User: The target is a flavodoxin-like domain-containing protein from Romboutsia sp. CE17.

Target sequence: MFVGFWATGNSCPKDVQNFIEKLSNKKIFIFGTVGFSDTKEYFDEILNNVKSHVSSCNTIIGTYICQGKVSETMQNRIKEVYPEKYELMKDSLEKSVNHPNQDDIEALVAEVEKVVL

Starting minibinder sequence: GDDDNDQQLRLLAAILNVLARRLNVEMFLYVDDSDDNDDVDIVTVSVKTPDGDLIDIVLFLRKSPKPKYRVEFVDPDGKKKVLEIQ

Folding the sequences together gives this model.
């Protein structure tokens, strides 16, 4: 089973959490996007938080996360509501508009190929 | 927004392309509209392997007033395939 998400804060949306908590005796590949940062530390934090909702009767066979697009409308909203956080994230938000890019897709493909064979 | 759904559908297409290259697959699409969630559609694409096993790819897409989800991928024969949801 492959389960996709878009990061919310440092995790996935509640609907995704509720879905994966109900899974039992599955081989699960978890994949997602995050707009607010492109650092490995943040990617690892999100993936760890998402994986924490998977019960031990399941097997996580792989994971993947990459940067996803944050629209200009959403960037402007972040700037208005969280101006200090916006200034810290500004460079990552500017890069996000080109993500997921072809390199991201090829990396996902490589991870999926590892678990299909 | 539409950008969020497009991102998830692009990742889905990449996964389907790998599965189609590796497996002689039967594919079908399911939208779970029995969930009373107002913000999200749960979209499942099921891929049947030659051994008869099912591989599910589950996406969480933002609801829209006129949802149209379209995924393009290439099967093992090099033919373009399209999955559409209304």
């Amino acid at each position: 089973m492959f389960v996709g998400f878009w990061a919310t804060g440092n995790s996935c949306p509640k609907d995704v959490q509720n879905f994966i908590e109900k899974l039992s005796n599955k081989k699960i590949f978890i994949f997602g996007t995050v707009g607010f940062s492109d650092t490995k530390e943040y990617f690892d934090e999100i993936l760890n938080n998402v994986k924490s909702h998977v019960s031990s009767c399941n097997t996580i066979i792989g994971t993947y996360i990459c940067q996803g697009k944050v629209s200009e409308t959403m960037q402007n909203r972040i700037k208005e509501v969280y101006p200090e956080k916006y200034e810290l994230m500004k460079d990552s938000l500017e890069k996000s508009v080109n993500h997921p890019n072809q390199d991201d897709i090829e990396a996902l493909v490589a991870e999926v190929e590892k678990v299909v064979l | 927004g539409d950008d969020d759904n497009d991102q998830q559908l692009r990742l889905l297409a990449a996964i389907l392309n790998v599965l189609a290259r590796r497996l002689n697959v039967e594919m079908f699409l399911y939208v779970d509209d029995s969930d009373d969630n107002d913000d999200v559609d749960i979209v499942t694409v099921s891929v049947k392997t030659p051994d008869g096993d099912l591989i599910d790819i589950v996406l969480f897409l933002r609801k829209s007033p006129k949802p149209k989800y379209r995924v393009e991928f290439v099967d093992p024969d090099g033919k373009k395939k399209v999955l559409e949801i209304q």

Reply: All structures and effects described here are computed predictions, and none has been confirmed by experiment.

User: What does Leu19Ile do to the binder?

Reply: Predicted affinity is about the same, so the starting design remains the parent sequence. Leu19, in the binder's first helix, rests against the target's Val116. Isoleucine branches closer to the backbone and only grazes that valine, which suggests the contact contributes little.

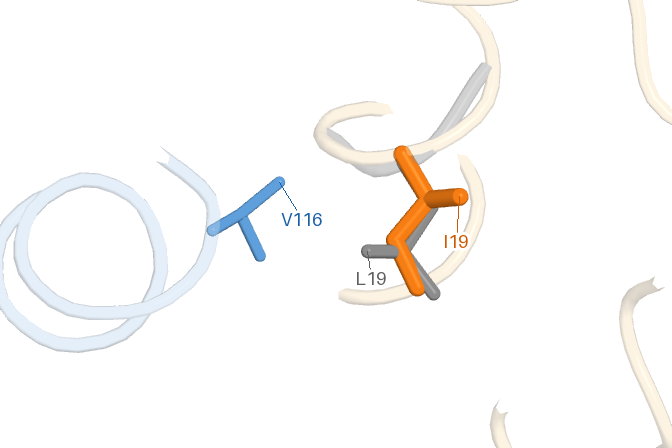
Leu19Ile beside target Val116, with the old side chain in gray, the new one in orange and the target in blue. Each close-up shows one of several predicted models, with close polar atoms joined by dashes; the text counts only contacts that most of the models share.

User: And Arg62Glu, in the third strand?

Reply: It leaves predicted affinity essentially unchanged and is not kept. Arg62 lies against the target's Trp6, whereas the shorter, negatively charged glutamate finds no stable partner. In this parent sequence, losing that contact has no evident cost.

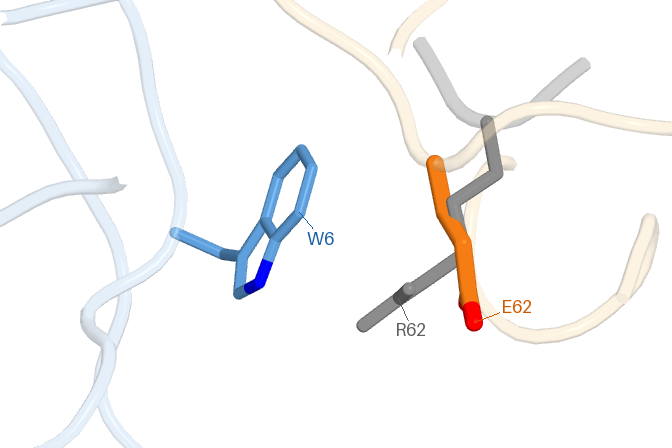
Arg62Glu, shown with target Trp6.

User: What happens with Gln7Asn?

Reply: Predicted affinity is higher, and this mutant becomes the parent sequence. Gln7, in the first helix, touches the target's Gly68, Lys69 and Pro100 and hydrogen bonds to the Lys69 backbone. Asparagine keeps that bond with a side chain one carbon shorter, and trades Pro100 for target Thr33.

Nearby, binder Asp3 gains a hydrogen bond to the backbone of target Ser71, and binder Leu11 reaches Thr33 and Pro100. Asp3 loses its salt bridge to Lys69, and binder Leu19 and Arg22 ease away from target Val116. The shorter amide may let this end of the helix sit more snugly against the target's loops.

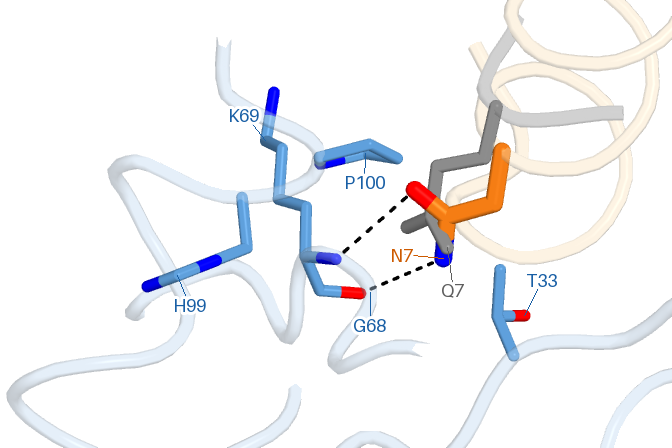
Gln7Asn among target Thr33, Gly68, Lys69, His99 and Pro100.

User: How does Asp3Thr + Ile55Val compare?

Reply: There is no real shift in predicted affinity, and neither change is kept. Threonine at position 3 still touches the target's Lys69 but gives up Val70 and the hydrogen bonds to Ser71. Valine at 55, in the third strand, meets target Phe2 as isoleucine does. Binder Gln8 gains hydrogen bonds to target Thr33 and the Phe5 backbone, which may offset the losses.

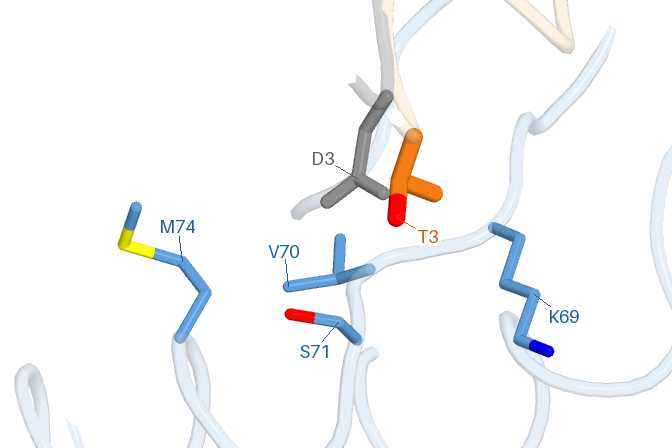
Asp3Thr near target Lys69, Val70, Ser71 and Met74.

User: What about Ile15Phe + Val58Ala?

Reply: Predicted affinity is far lower, so the parent sequence stays. In the helix, Ile15 fits against the target's Phe2 and Phe31; phenylalanine keeps Phe2 but exchanges Phe31 for Val112, which binder Val18 no longer touches. In the third strand, alanine retains Val58's backbone hydrogen bonds to target Phe2 and Gly4 and its contact with Phe19, but loses Met1. A bulky ring may displace the helix, or alanine may leave a gap, and this mutant cannot separate the two.

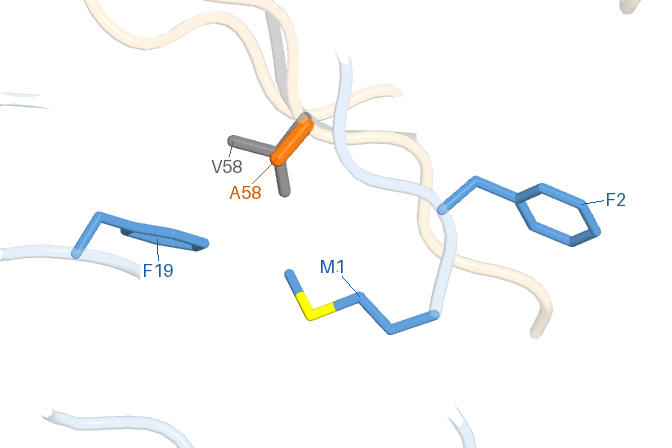
Val58Ala with target Met1, Phe2 and Phe19.

User: What is the effect of Asn37Asp + Ile57Leu?

Reply: The mutant has much the same predicted affinity and is set aside. Asn37, in a binder loop, hydrogen bonds to the target's Asp15, and aspartate, which shares that residue's charge, makes no lasting contact. In the third strand, leucine keeps Ile57's contact with target Phe2 but loses Phe31. New contacts from binder Ile15 to target Val112 and binder Leu19 to target Phe2 may compensate.

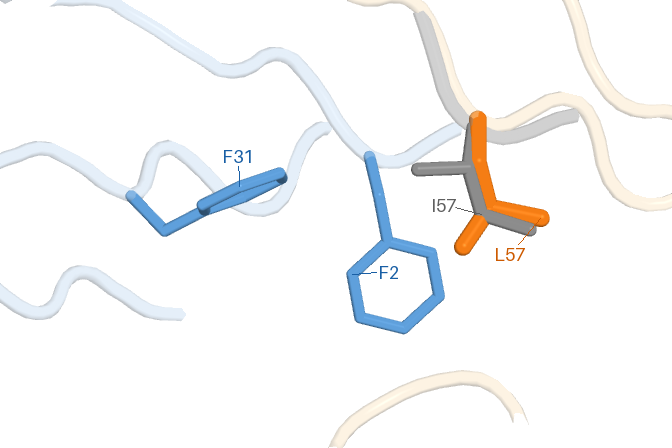
Ile57Leu next to target Phe2 and Phe31.

User: And Arg10Leu?

Reply: Predicted affinity holds level, and Arg10 stays. Both side chains reach from the helix to the target's Pro100, and leucine also meets Ile105. The positive charge appears dispensable here, while the added hydrophobic contact brings no clear benefit.

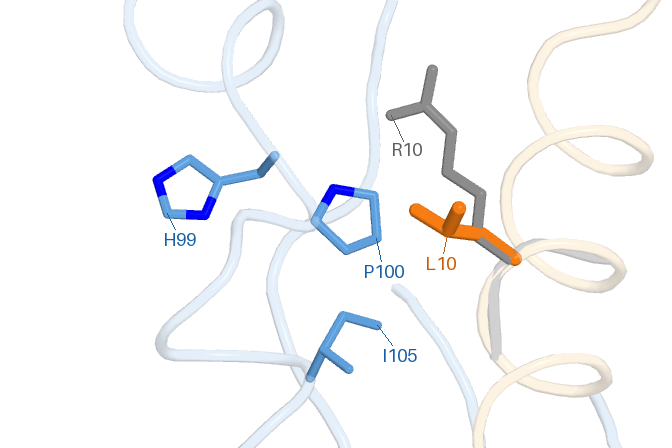
Arg10Leu alongside target His99, Pro100 and Ile105.

User: How does Leu19Ile + Phe60Ile fare?

Reply: This pair gives higher predicted affinity, and both changes join Asn7 in the parent sequence. Position 19 remains marginal, with isoleucine just brushing the target's Phe2 and Val116. In the third strand, Phe60 covers target Val3, Asp15, Val16 and Phe19, and isoleucine keeps all but Val3. Binder Ile15 also gains a contact with target Val112.

Since Leu19Ile alone is neutral in the starting design, Phe60Ile is the likelier contributor, though it is never tested alone. A compact, beta-branched side chain suits a strand and may fit this patch more easily than a ring.

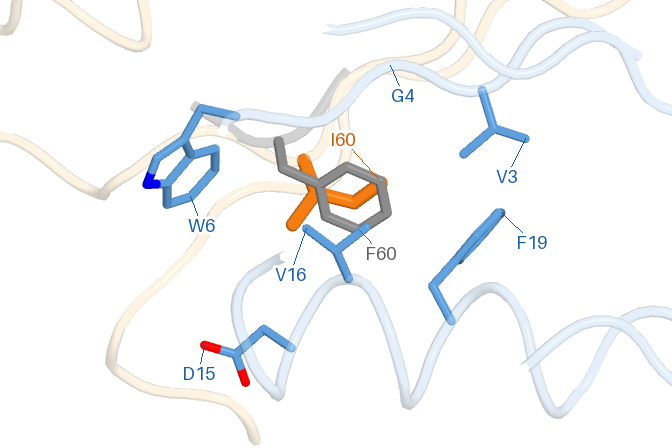
Phe60Ile among target Val3, Gly4, Trp6, Asp15, Val16 and Phe19.

User: What does Val40Thr do?

Reply: It makes little difference to predicted affinity and is not carried forward. Val40, in the second strand, touches the target's Asp15. Threonine has a similar shape and adds a hydrogen bond to that aspartate, but the bond may only repay the cost of taking both polar groups away from water.

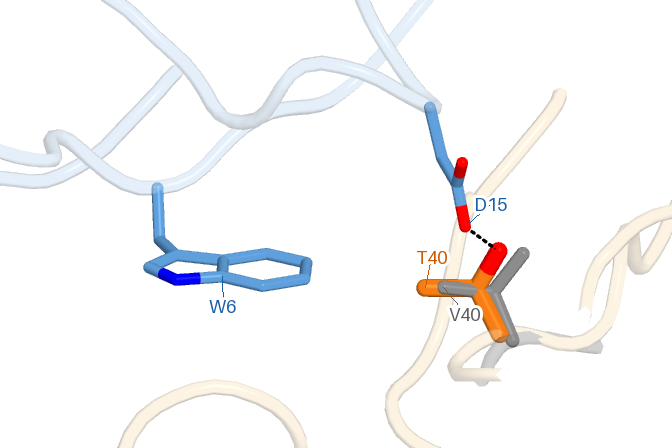
Val40Thr with target Trp6 and Asp15.

User: What about Arg62Glu in the current parent sequence?

Reply: Here predicted affinity is lower, so Arg62 is retained. Both arginine and glutamate lie against the target's Trp6. Arginine generally pairs better with an aromatic face, but the same change is neutral in the starting design, and the contacts do not explain the difference. Its effect seems to depend on the rest of the binder.

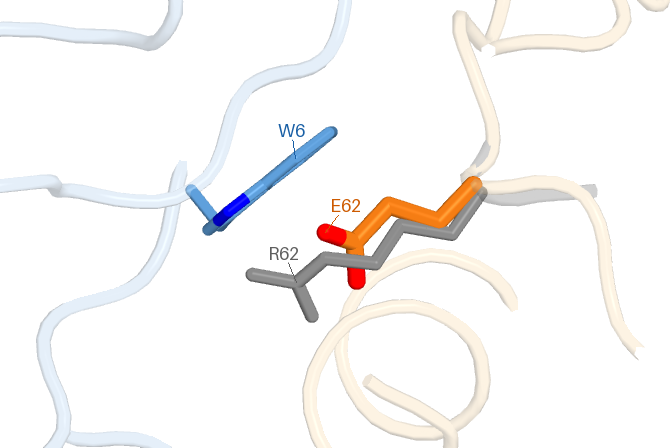
Arg62Glu beside target Trp6.

User: And Leu12Ala + Val40Thr?

Reply: Predicted affinity is comparable to that of the parent sequence, which stays in place. Leucine and alanine at helix position 12 both only skim the target's Phe31, so there seems little to lose by trimming the side chain. Thr40 again adds a hydrogen bond to target Asp15, and binder Leu11 picks up target Cys66, with no net gain.

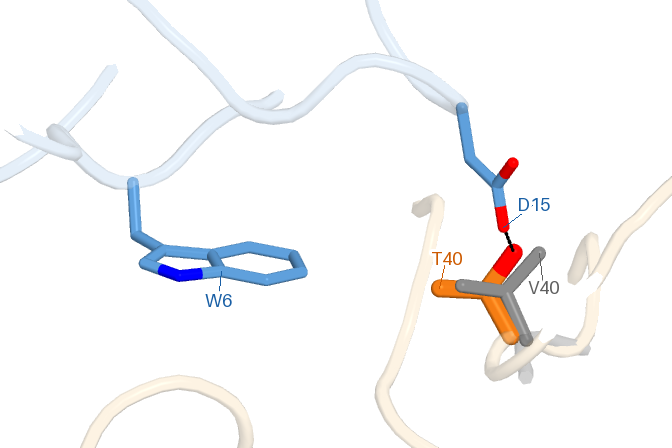
Val40Thr in the double mutant, near target Trp6 and Asp15.

User: What comes of Arg22Lys + Met27Ile?

Reply: Predicted affinity hardly moves, and neither change is adopted. Lysine preserves the salt bridge that Arg22 makes from the helix to the target's Glu113, and also touches Leu117, so either positive side chain appears to serve. Position 27, in the first strand, has no consistent contact with the target as methionine or isoleucine.

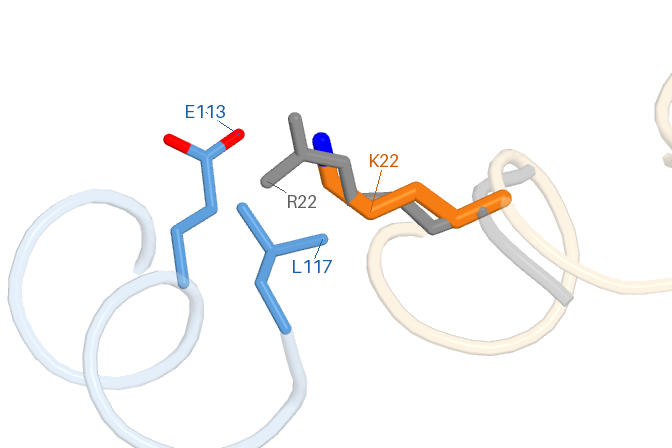
Arg22Lys with target Glu113 and Leu117.

User: How about Leu11Tyr + Arg22Tyr?

Reply: The result is a far lower predicted affinity, and the mutant is dropped. Leu11 sits among the target's Phe31, Thr33, Pro100 and Leu108, and tyrosine additionally meets Gly32, Cys66 and Ile105. Around it, binder Asp4 loses its hydrogen bond to target Trp6, and binder Ala14 loses target Ile105. At position 22, tyrosine replaces the salt bridge to target Glu113 with a hydrogen bond.

A large ring with a polar tip plausibly crowds the mostly hydrophobic pocket at position 11, although neither change is isolated. Touching more residues need not mean fitting better.

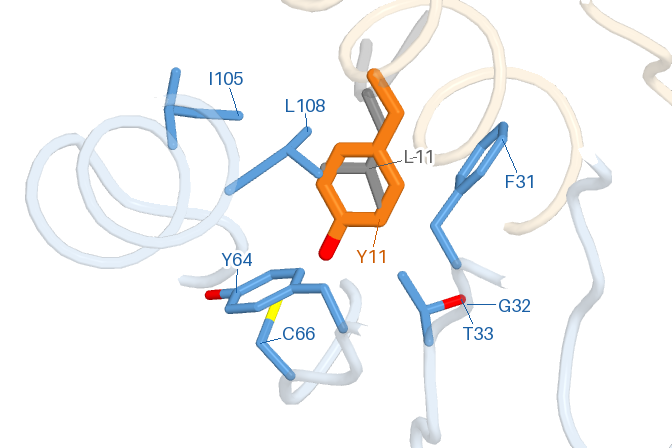
Leu11Tyr amid target Phe31, Gly32, Thr33, Tyr64, Cys66, Ile105 and Leu108.

User: What happens with Asn7Leu + Val18Arg?

Reply: Predicted affinity comes out lower, leaving the parent sequence as it is. Leucine has no amide, so Asn7's hydrogen bond to the backbone of target Lys69 disappears, and its contact with Thr33 gives way to Pro100. Binder Asp3 also loses its hold on target Val70 and Ser71. Further along the helix, arginine at 18 keeps target Val109 and forms a salt bridge with Glu113, but gives up Val112. Either change could be responsible.

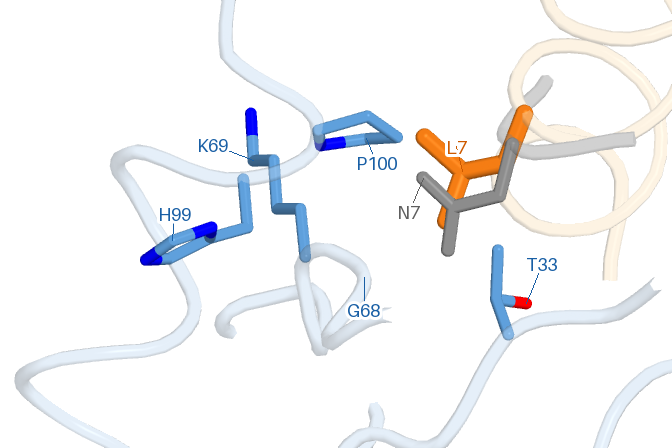
Asn7Leu near target Thr33, Gly68, Lys69, His99 and Pro100.

User: And Ala14Gly + Asp56Lys?

Reply: Together they leave predicted affinity about where it is, and they are not kept. Ala14, in the helix, touches the target's Ile105, which glycine scarcely reaches. Lysine at 56 keeps aspartate's contact with target Met1 and its backbone hydrogen bond to Phe2. Strand pairing uses main-chain atoms, which probably explains why reversing the charge is tolerated. Binder Arg22 loses its salt bridge to target Glu113 without an obvious penalty.

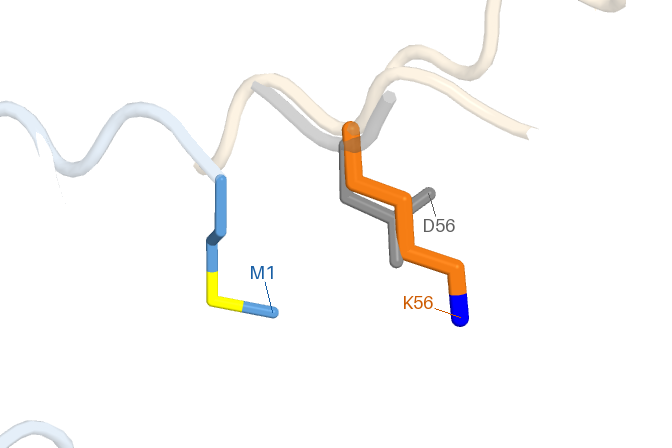
Asp56Lys beside target Met1.

User: What does Asn7Met + Arg62His give?

Reply: It gives lower predicted affinity, so both changes are discarded. Like leucine, methionine at 7 touches the target's Gly68, Lys69 and Pro100 but lacks the backbone hydrogen bond and the Thr33 contact. Binder Asp3 again lets go of target Val70 and Ser71. Histidine at 62 stays against target Trp6, as arginine does. The repeated pattern suggests that Asn7 helps position the start of the helix, though the change at 62 may share the cost.

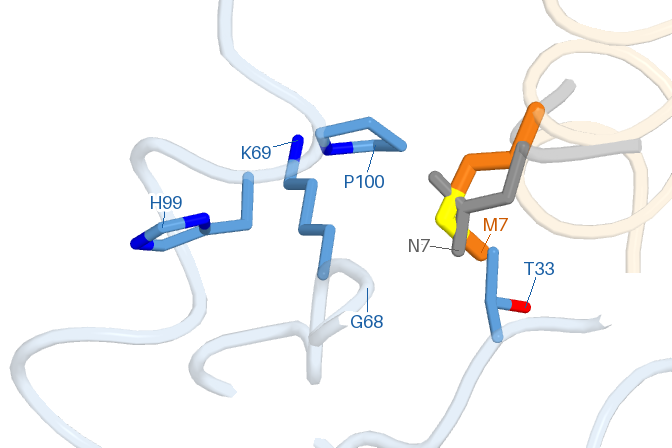
Asn7Met with target Thr33, Gly68, Lys69, His99 and Pro100.

User: How does Asp39Asn compare?

Reply: Predicted affinity is effectively the same, and Asp39 remains. This loop residue puts a negative charge near the target's Asp15. Neutral asparagine removes the mismatch and makes only a glancing contact, so any repulsion is probably weak.

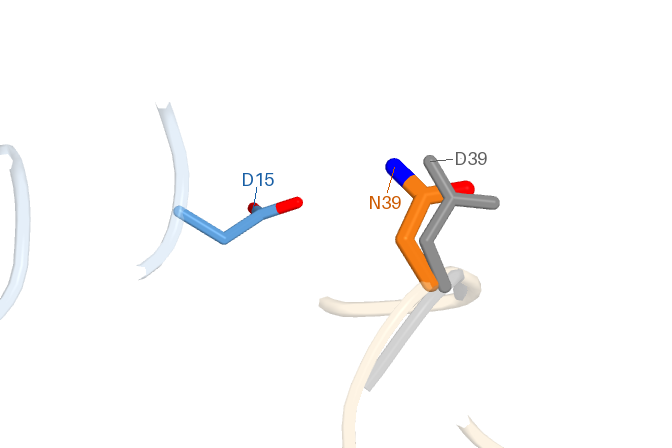
Asp39Asn near target Asp15.

User: What about Ile57Phe?

Reply: No meaningful difference appears in predicted affinity, so Ile57 stays. Isoleucine touches both Phe2 and Phe31 of the target, while phenylalanine keeps only Phe2, and binder Leu11 gains target Cys66. Together with the earlier mutant carrying leucine here, this suggests the position accepts several hydrophobic shapes.

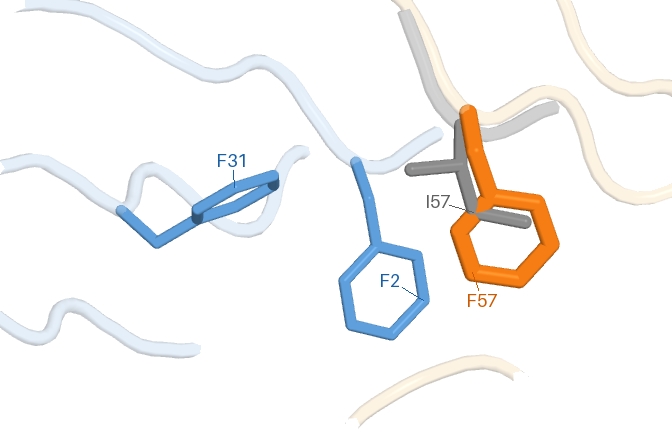
Ile57Phe alongside target Phe2 and Phe31.

User: Which design is best overall?

Reply: It is the one carrying Gln7Asn + Leu19Ile + Phe60Ile. Its predicted affinity is far higher than that of the starting design, and its interface is modelled with confidence.

Final sequence: GDDDNDNQLRLLAAILNVIARRLNVEMFLYVDDSDDNDDVDIVTVSVKTPDGDLIDIVLILRKSPKPKYRVEFVDPDGKKKVLEIQ

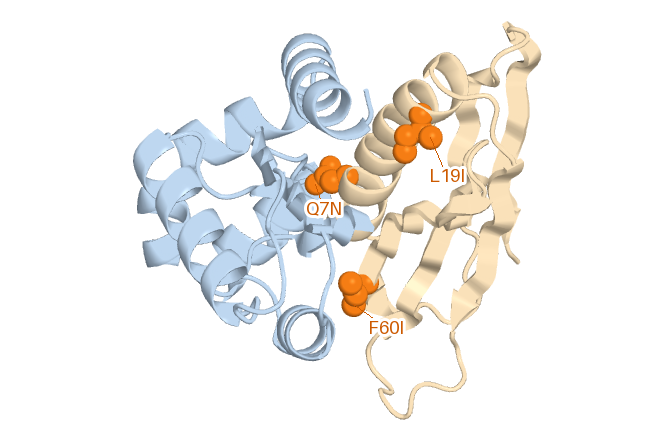
The whole final complex, with the target in pale blue, the binder in pale orange and the side chains that differ from the start as orange spheres.

User: What does this target want from a binder?

Reply: The predictions favor a helix and a strand working together. Near the start of the helix they favor short polar side chains, with Asn7 bonding to the backbone of target Lys69 and Asp3, which is more replaceable, bonding to target Ser71. Further along, the aliphatic Leu11, Ile15 and Val18 cover the hydrophobic surface formed by the target's Phe2, Phe31, Leu108, Val109 and Val112. Arginine or lysine at binder position 22 can pair with target Glu113.

In the strand, binder positions 56 and 58 pair with the backbone of target Phe2 and Gly4. The favored side chains are hydrophobic at 55, 57 and 59, valine at 58 and isoleucine at 60 against target Phe19, and arginine at 62 beside target Trp6. Adjusting polar contacts around target Asp15 offers little.

The changes to avoid are aromatic rings at binder positions 11 and 15, nonpolar replacements for Asn7, and glutamate at 62. Only the last is isolated, and it matters in just one of two parent sequences. The others come from double mutants, so their partners (Arg18, Tyr22, Ala58 and His62) also deserve caution. Overall, the predictions favor compact hydrophobic side chains in the core of the interface and preserved hydrogen bonds to the target's backbone.